# Designing a nanobody against Leptospira UPF0102 protein LEP1GSC192_1680

The site on the Leptospira UPF0102 protein LEP1GSC192_1680 mixes oily side chains with exposed polar backbone, around the protein's C-terminal tail. A binder must cover the hydrophobic surface while supplying hydrogen bonds to the polar groups it shields from water. Nothing here is measured: all structures and effects on binding come from a model.

Target sequence: MGPVSKYKVRKGKEGENLAVELLLKQGHRILERNFRIKKGEIDIISEKENVLYFTEVKYWAKISPIHPLEIFHPAKMKKMKTAAEYYLSKNVSFRDHFVSFSLALITEKRELKYYLNLF

Starting nanobody: QVQLQESGGGLVQAGGSLRLSCAASGSSISRYSMGWYRQAPGKQRELVAHSAVRGFANYADSVKGRFTISRDNAKNTVYLQMNSLKPEDTAVYYCNAKSFEYSPDTPSYWGQGTQVTVSS

Folding the sequences together gives this model.
Amino acid sequence: MGPVSKYKVRKGKEGENLAVELLLKQGHRILERNFRIKKGEIDIISEKENVLYFTEVKYWAKISPIHPLEIFHPAKMKKMKTAAEYYLSKNVSFRDHFVSFSLALITEKRELKYYLNLF
Amino acid sequence: QVQLQESGGGLVQAGGSLRLSCAASGSSISRYSMGWYRQAPGKQRELVAHSAVRGFANYADSVKGRFTISRDNAKNTVYLQMNSLKPEDTAVYYCNAKSFEYSPDTPSYWGQGTQVTVSS
């Protein structure tokens, strides 16, 4: 479990950093990273204009391409929505913001594909 | 490439209703998030309603409970049902489509707008 687990964790941090870099270049303000509650988590929370973006970072294995919407099965969507609702309950200044659930997909070639407004 | 054409605007008295339509051509709306924006004279264009690719909708606080965004993929059309209209809803309403695949080379797409005027 040791070296393989550490490698996946480090690779995840590289992908998260790439996603943050893209969001910053696109004018987002990063509010949180690795936001976790008992029943959910969000990898990146950012804001641009009057929209909050709740982003999942995912690493694409080269086994086969998967359509981005297939990554979000109902249980995952529920967990992300639960975490987002909690965040909004604790950050009342954002309650009038629009909400976007998004995916940052990192390929094996370290290319970032970003998908907005999935659900 | 998607082209958008709004319709359904007009003059209506306060408390009334209108349904705006946004007919899309050139591409299926099923691959886009769709939004309605409005712009009143002398003000910035603002997002009013947004429909995610998988149909989740969210709204500006000023219109929650009064406005509803919906899609009809068979007609390639997005609607904004506007109920309990107020004079402050007076604006040009614009339809917007954004590809869910985010790319610097792919701009969002806008319609030409439709005027909504709510009289007291």
């Amino acid at each position: 479990m040791g070296p393989v687990s550490k490698y996946k964790v480090r690779k995840g941090k590289e992908g998260e950093n790439l996603a943050v870099e893209l969001l910053l270049k696109q004018g987002h303000r990063i509010l949180e990273r690795n936001f976790r509650i008992k029943k959910g988590e969000i990898d990146i929370i950012s804001e641009k204009e009057n929209v909050l973006y709740f982003t999942e970072v995912k690493y694409w294995a080269k086994i086969s391409p998967i359509h981005p919407l297939e990554i979000f099965h109902p249980a995952k969507m529920k967990k992300m929505k639960t975490a987002a609702e909690y965040y909004l309950s604790k950050n009342v200044s954002f309650r009038d913001h629009f909400v976007s659930f998004s995916l940052a997909l990192i390929t094996e070639k370290r290319e970032l594909k970003y998908y907005l407004n999935l659900f | 490439q998607v082209q958008l054409q709004e319709s359904g605007g007009g003059l209506v008295q306060a408390g009334g209703s209108l349904r705006l339509s946004c007919a899309a051509s050139g591409s299926s709306i099923s691959r886009y998030s769709m939004g309605w924006y409005r712009q009143a004279p002398g003000k910035q264009r603002e997002l009013v309603a947004h429909s995610a690719v998988r149909g989740f909708a969210n709204y500006a606080d000023s219109v929650k409970g009064r406005f509803t965004i919906s899609r009809d993929n068979a007609k390639n059309t997005v609607y904004l049902q506007m109920n309990s209209l107020k004079p402050e809803d007076t604006a040009v309403y614009y339809c917007n489509a954004k590809s869910f695949e985010y790319s610097p080379d792919t701009p969002s797409y806008w319609g030409q707008g439709t005027q909504v005027t709510v009289s007291s």

Numbering is sequential along each chain, with no antibody scheme applied. At the outset, the binder's CDR2 and CDR3 loops form backbone hydrogen bonds with the target's tail, Y114 through L118, while framework residues L47 and A60 rest on target F98. Each candidate alters the incumbent, meaning the best design so far, and is compared with it.

## 1. N58→R + F100→V

Engagement of the target by the N58→R + F100→V variant is predicted to stay about the same. In CDR2, arginine lies against target F98 and V99 but lacks asparagine's hydrogen bond to the V99 backbone. In CDR3, valine gives up target H67, P68 and Y115, keeping L118 and the backbone bond to L116. The ring may be dispensable, though the changes could offset each other. The starting design remains the incumbent.

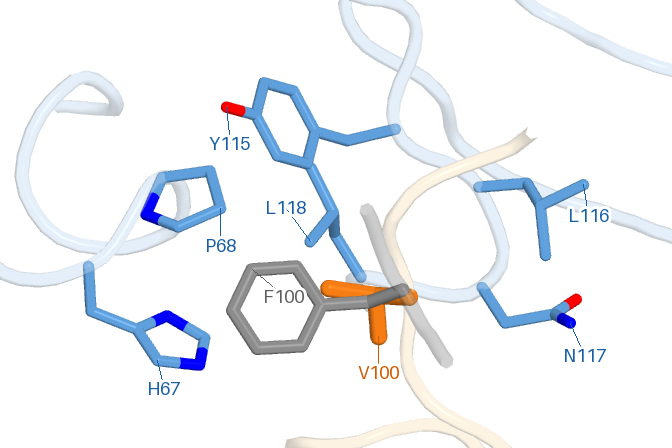
F100→V near target H67, P68, Y115 and L118, with the old side chain gray, the new one orange and target residues blue. The close-ups each come from a single predicted structure, whose polar contacts are dashed; some don't hold up in repeat predictions, and the text doesn't count them.

## 2. R54→Y + F56→L

R54→Y + F56→L versus the incumbent: weaker predicted binding. These CDR2 residues originally share target F119, and R54 also reaches L69, M77 and L118. The model cannot place the variant reliably, so its contacts are unknown. Exchanging a flexible chain for a stiff ring, or shrinking the neighboring aromatic, could each disturb the fit.

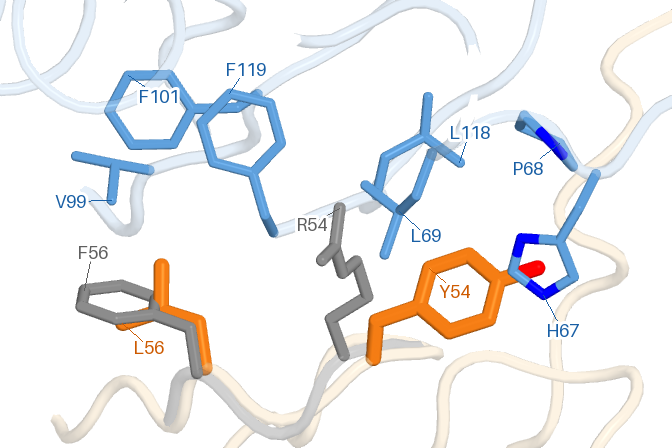
R54→Y and F56→L with target L69, V99, F101, L118 and F119.

## 3. S33→Q + E101→Y

Were the binder to take on S33→Q + E101→Y, the expected result would be a loss of binding. In the incumbent, S33 of CDR1 hydrogen-bonds to target N117, and E101 of CDR3 leans on target Y115. Both replacements are larger, but without a dependable structure, crowding is only a guess.

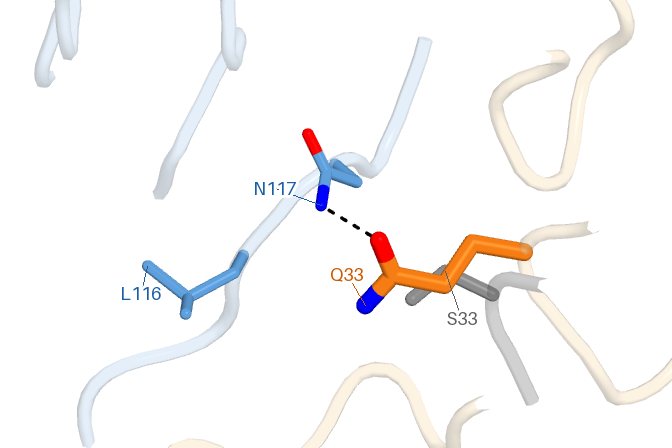
S33→Q beside target L116 and N117.

## 4. E101→D + Y102→P

Predicted engagement by the E101→D + Y102→P variant falls sharply, and no trustworthy arrangement emerges. Binder Y102 touches target Q26, Y114 and L116 and pairs its backbone with Y114. Proline has no amide hydrogen and restricts the chain, so it plausibly disrupts that pairing. The shorter acid at 101, next to target Y115, may also contribute.

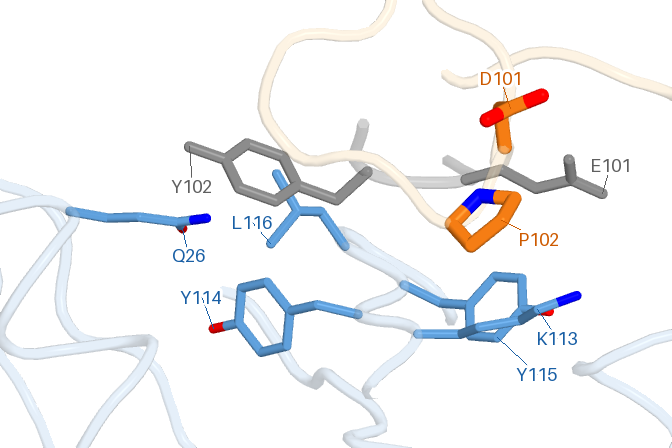
E101→D and Y102→P with target Q26, Y114, Y115 and L116.

## 5. S33→N + Y59→K

S33→N + Y59→K versus the incumbent: weaker in the model, with the binder's position uncertain. Y59 in CDR2 only grazes target F98, whereas S33 bonds directly to target N117. That makes the enlargement at 33 a natural suspect, although the added charge at 59 cannot be excluded.

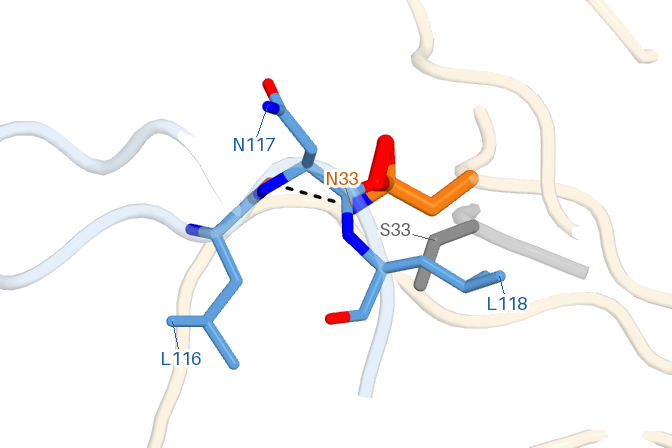
S33→N beside target L116, N117 and L118.

## 6. F100→L + Y102→N

With F100→L + Y102→N, the predicted result is an improvement in binding. Leucine keeps target L118 while releasing H67, P68 and Y115. Asparagine stays against target L116 but loses tyrosine's hydrogen bond to Q26. The backbone bonds to target L116 and Y114 survive, and binder F56 gains target V99 and F101.

Smaller CDR3 side chains may let the binder settle better, though neither change can be credited alone. Both are carried forward in the new incumbent.

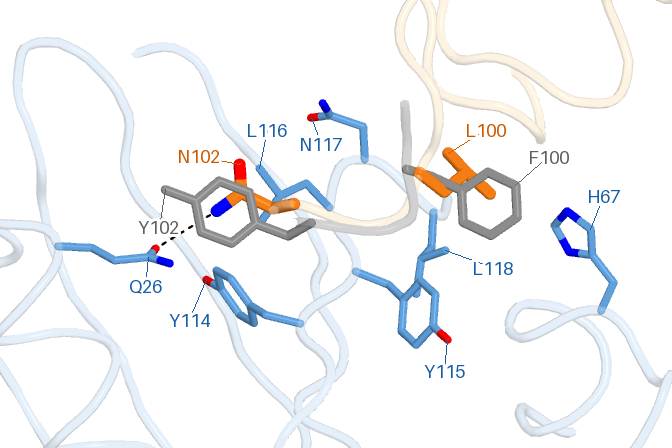
F100→L and Y102→N with target Q26, H67, Y114, L116 and L118.

## 7. V53→L + R54→E

Modelled engagement by the V53→L + R54→E variant wanes. Leucine adds target L118 to valine's contact with L69, and the backbone bonds at both positions persist. Glutamate, however, no longer reaches target M77. Its shorter chain and reversed charge may suit this largely hydrophobic patch poorly, although leucine could share the blame.

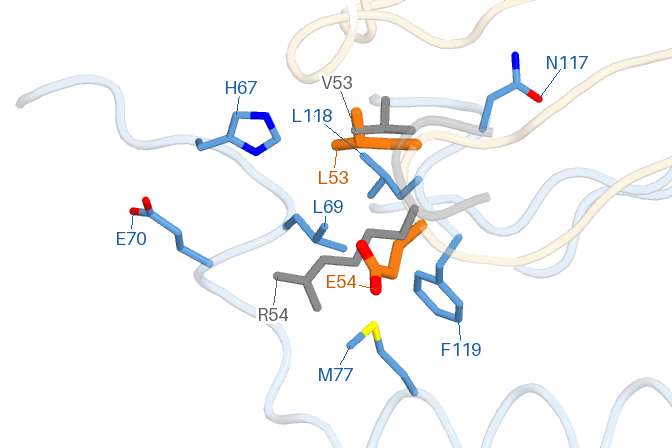
V53→L and R54→E among target L69, E70, M77, L118 and F119.

## 8. N58→Q + Y59→N

N58→Q + Y59→N versus the incumbent: stronger predicted binding. Glutamine preserves the packing on target F98 and V99 and the hydrogen bond to the V99 backbone, while residue 59 stays peripheral. Binder H50 and A60 now meet target F98, although F56 leaves target F101 and K64 loses a bond to the target R95 backbone. The longer amide may allow a better seat around F98. This candidate becomes the incumbent.

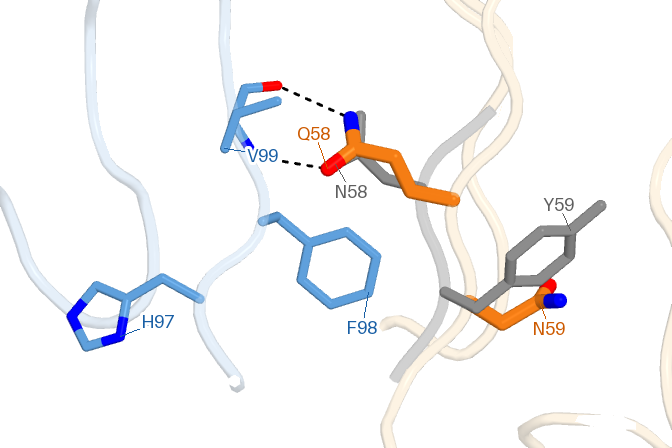
N58→Q and Y59→N beside target H97, F98 and V99.

## 9. S33→Q + A52→K

Were the binder to adopt S33→Q + A52→K, a large loss of binding would be expected. Glutamine retains serine's hydrogen bond to target N117. Lysine, replacing a CDR2 alanine against target F119, adds bonds to N117 and the V99 backbone. Yet binder V53 and R54 lose their backbone pairing with target N117 and L118. The added bulk seems to pry the chains apart, at a cost the new bonds do not repay.

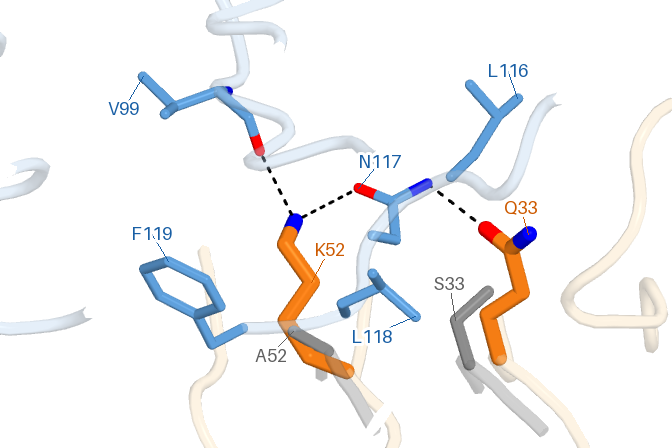
S33→Q and A52→K with target V99, N117, L118 and F119.

## 10. S33→Y

Engagement by the S33→Y variant drops steeply in the prediction, which offers no reliable placement. This change stands alone, so the penalty belongs to position 33. Tyrosine keeps a hydroxyl but carries it on a large ring, probably too large for the space beside target N117.

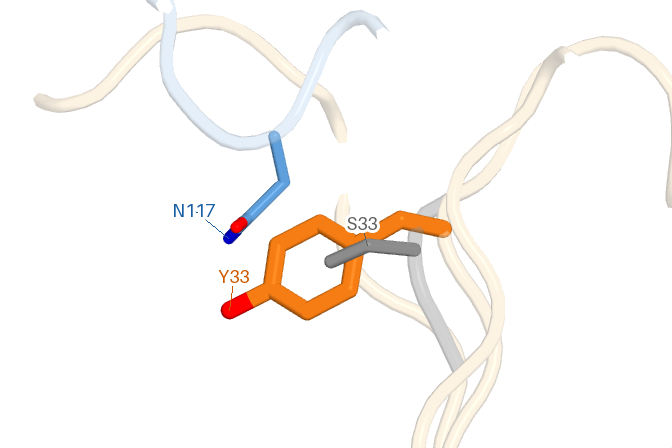
S33→Y beside target N117.

## 11. R54→L + Q58→N

R54→L + Q58→N versus the incumbent: much weaker computed binding, with no credible complex to inspect. Arginine packs against target L69 and F119 and also hydrogen-bonds to the L69 backbone, which a leucine side chain cannot do. Shortening the amide that faces target V99 may add to the loss.

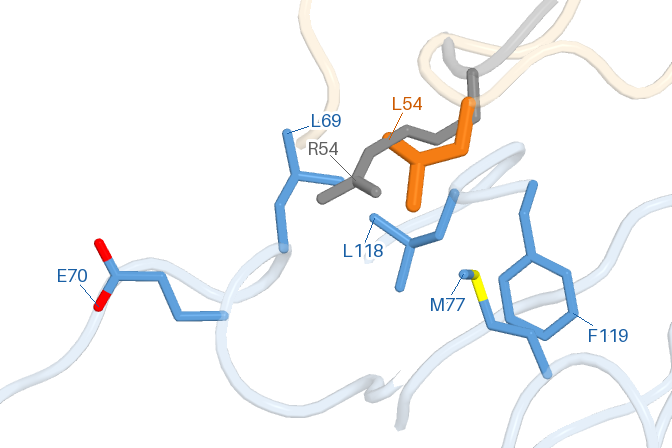
R54→L with target L69, M77, L118 and F119.

## 12. A52→L + Q58→I

Taking on A52→L + Q58→I would, by prediction, cost a great deal of binding. The variant's position is unresolved, so only chemistry offers clues. Isoleucine cannot reproduce glutamine's side-chain bond to the target V99 backbone, and leucine needs more room than alanine beside target F119.

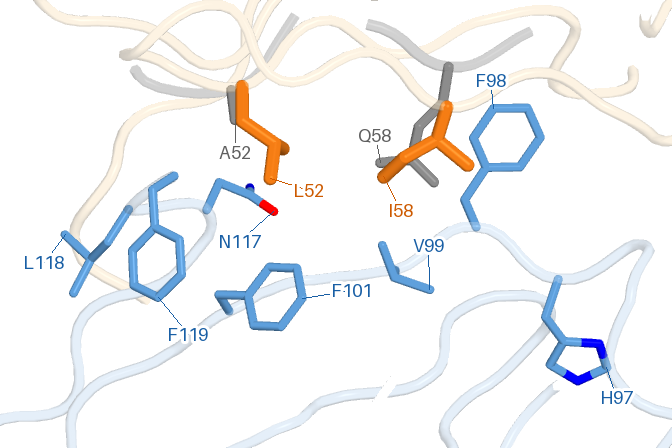
A52→L and Q58→I with target F98, V99, N117 and F119.

## 13. A52→L + N59→V

Predicted engagement by the A52→L + N59→V variant weakens. Leucine extends alanine's contact with target F119 to S100 and N117, while residue 59 still just brushes target F98. Binder V53 loses its backbone bond to N117, H50 leaves that same residue, and Q58 slips off target V99. CDR3 gains contacts with target L22 and Q26, evidently not enough. As with lysine, bulk at 52 appears to displace its neighbors.

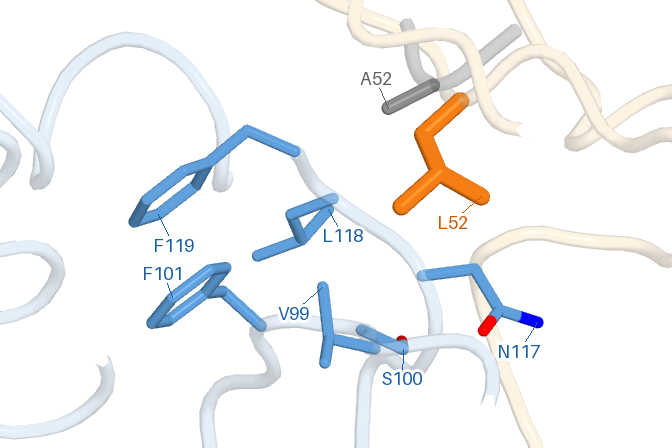
A52→L among target V99, S100, N117 and F119.

## 14. A52→G

A52→G versus the incumbent: stronger binding in the model. Glycine itself scarcely meets target N117 and F119, so the benefit seems to come through its neighbors. Binder V53 gains target L118, and R54 reaches M77 and hydrogen-bonds to the F72 backbone, while its own backbone pairs with F119 instead of L118. Removing the methyl probably gives CDR2 the room or flexibility to fit the tail more closely. G52 joins the incumbent.

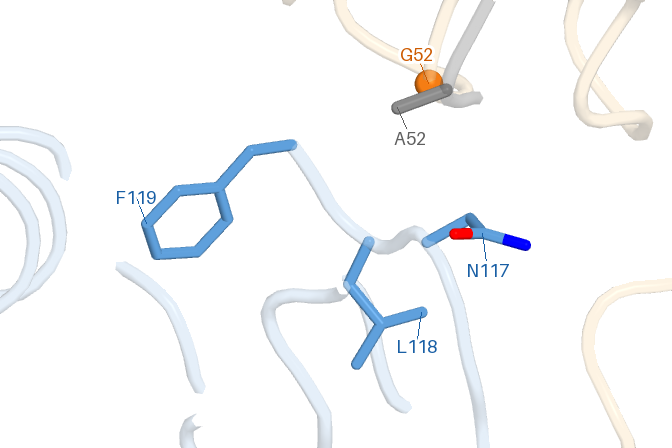
A52→G beside target N117, L118 and F119.

## 15. G52→A + L100→N

Were the binder to take on G52→A + L100→N, predicted binding would suffer heavily. With the methyl restored, binder R54 returns to pairing with target L118 and loses F72, and both R54 and G55 lose their backbone bonds to F119. Asparagine retains leucine's contacts with target L116 and L118, but sets a polar amide against the oily L118 side chain, which may deepen the loss.

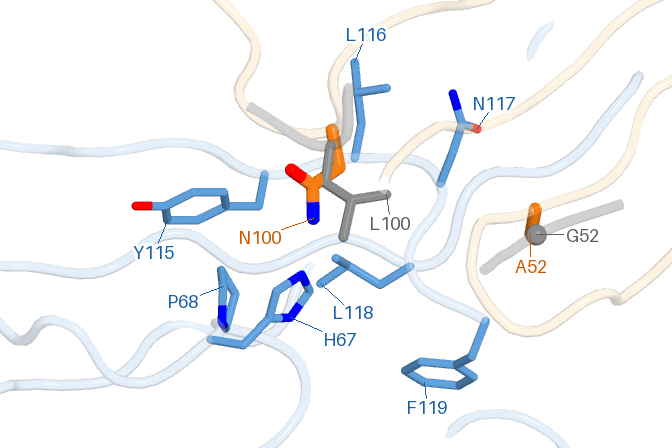
G52→A and L100→N with target L116, N117, L118 and F119.

## 16. G52→N + R54→S

Computed engagement by the G52→N + R54→S variant declines markedly. Asparagine presses on target N117, while serine abandons arginine's contacts with L69, F72 and M77 and hardly reaches the tail. Binder V53 loses its packing and its backbone bond to N117. A new salt bridge between binder E101 and target K113 does not compensate for what looks like a dislodged CDR2.

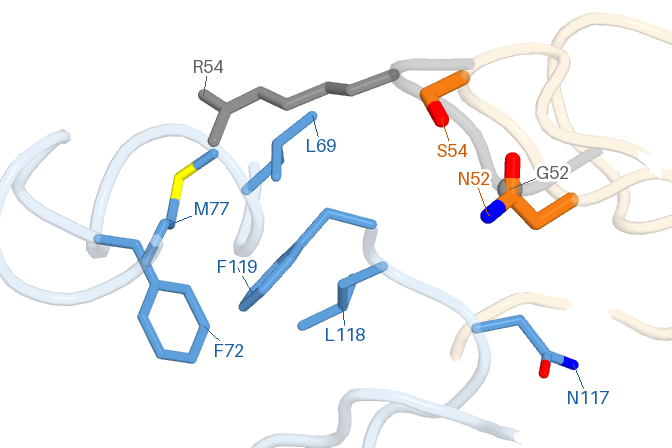
G52→N and R54→S with target L69, F72, M77, N117 and F119.

## 17. Q58→N

Q58→N versus the incumbent: weaker predicted binding. Asparagine makes the same contacts with target F98 and V99, hydrogen bond included, but binder H50 loses F98. This isolated reversal supports a role for glutamine in candidate 8, where that H50 contact appeared. The extra methylene may set a better spacing, though the contacts only hint at this.

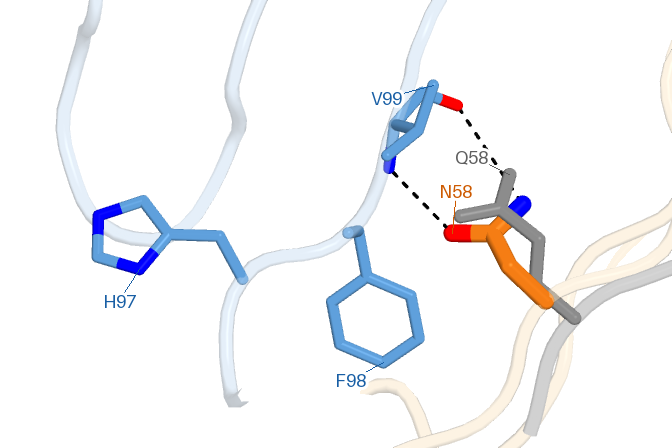
Q58→N beside target H97, F98 and V99.

## 18. S33→D + L100→F

With S33→D + L100→F, the expected result is a severe loss of binding. Aspartate hydrogen-bonds to target N117, which serine only touches in this incumbent. Phenylalanine recovers target H67 and Y115 while keeping L116 and L118. These gains do not explain the outcome. A partly buried charge or a crowded ring could be responsible.

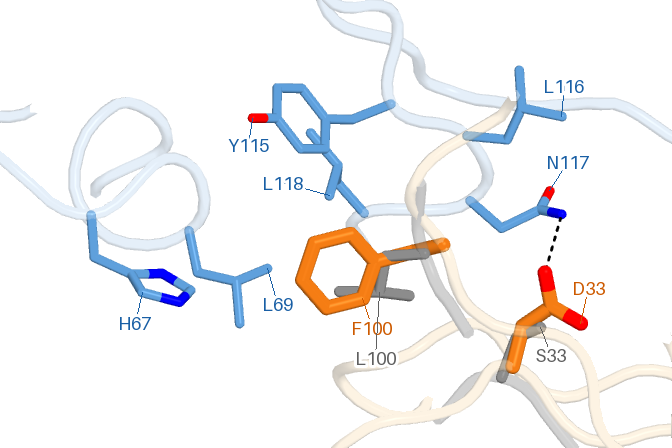
S33→D and L100→F with target H67, Y115, N117 and L118.

## 19. R54→F + Q58→F

Engagement by the R54→F + Q58→F variant is predicted to fall substantially, and the model finds no convincing placement. Phenylalanine cannot replace arginine's bonds to the backbone of target L69 and F72, or glutamine's to V99. Even among hydrophobic neighbors, these positions seem to need a polar tip.

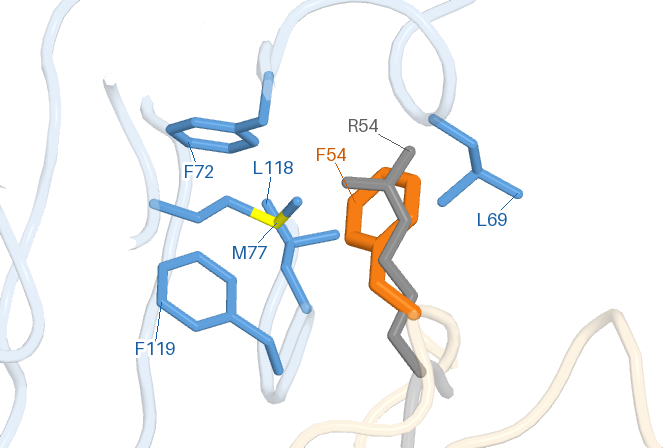
R54→F with target L69, F72, M77, L118 and F119.

## The resulting design

The best design is candidate 14, which carries A52→G + N58→Q + Y59→N + F100→L + Y102→N relative to the start. Its predicted binding is far stronger than the starting nanobody's, and its interface is modelled with confidence.

Final sequence: QVQLQESGGGLVQAGGSLRLSCAASGSSISRYSMGWYRQAPGKQRELVAHSGVRGFAQNADSVKGRFTISRDNAKNTVYLQMNSLKPEDTAVYYCNAKSLENSPDTPSYWGQGTQVTVSS

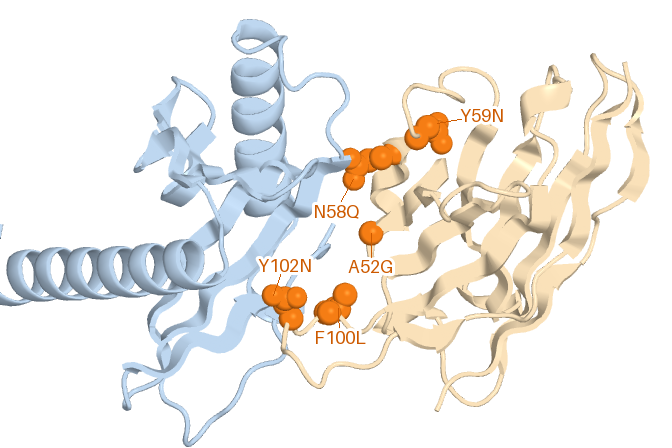
The final complex, with the target pale blue, the binder pale orange and side chains that differ from the start as orange spheres.

## What the target wants

The predictions favor a binder that pairs its backbone with the target's tail. Binder N102 and L100 bond to target Y114 and L116, V53 bonds to N117, and R54, G55 and F56 bond to F119. Side chains that leave room for this pairing fare best: glycine at 52, serine at 33, and the combination of leucine at 100 with asparagine at 102.

Beside the tail, the model prefers long side chains with polar tips. Binder R54 lies across target L69, M77 and F119 while bonding to the backbone of L69 and F72. Every replacement loses ground, although each comes with a second change. Binder Q58 covers target F98 and V99, bonds to the V99 backbone and outperforms asparagine. Binder L47, H50 and A60 also cover F98, while V53, F56 and L100 supply hydrophobic packing along the tail. Position 59 makes little direct contact.

The predictions argue against bulk at 33 or 52 and, less firmly, against proline at 102, a polar residue at 100 and purely hydrophobic residues at 54 or 58. Extra contacts are a poor guide here, especially when they come at the expense of the backbone pairing.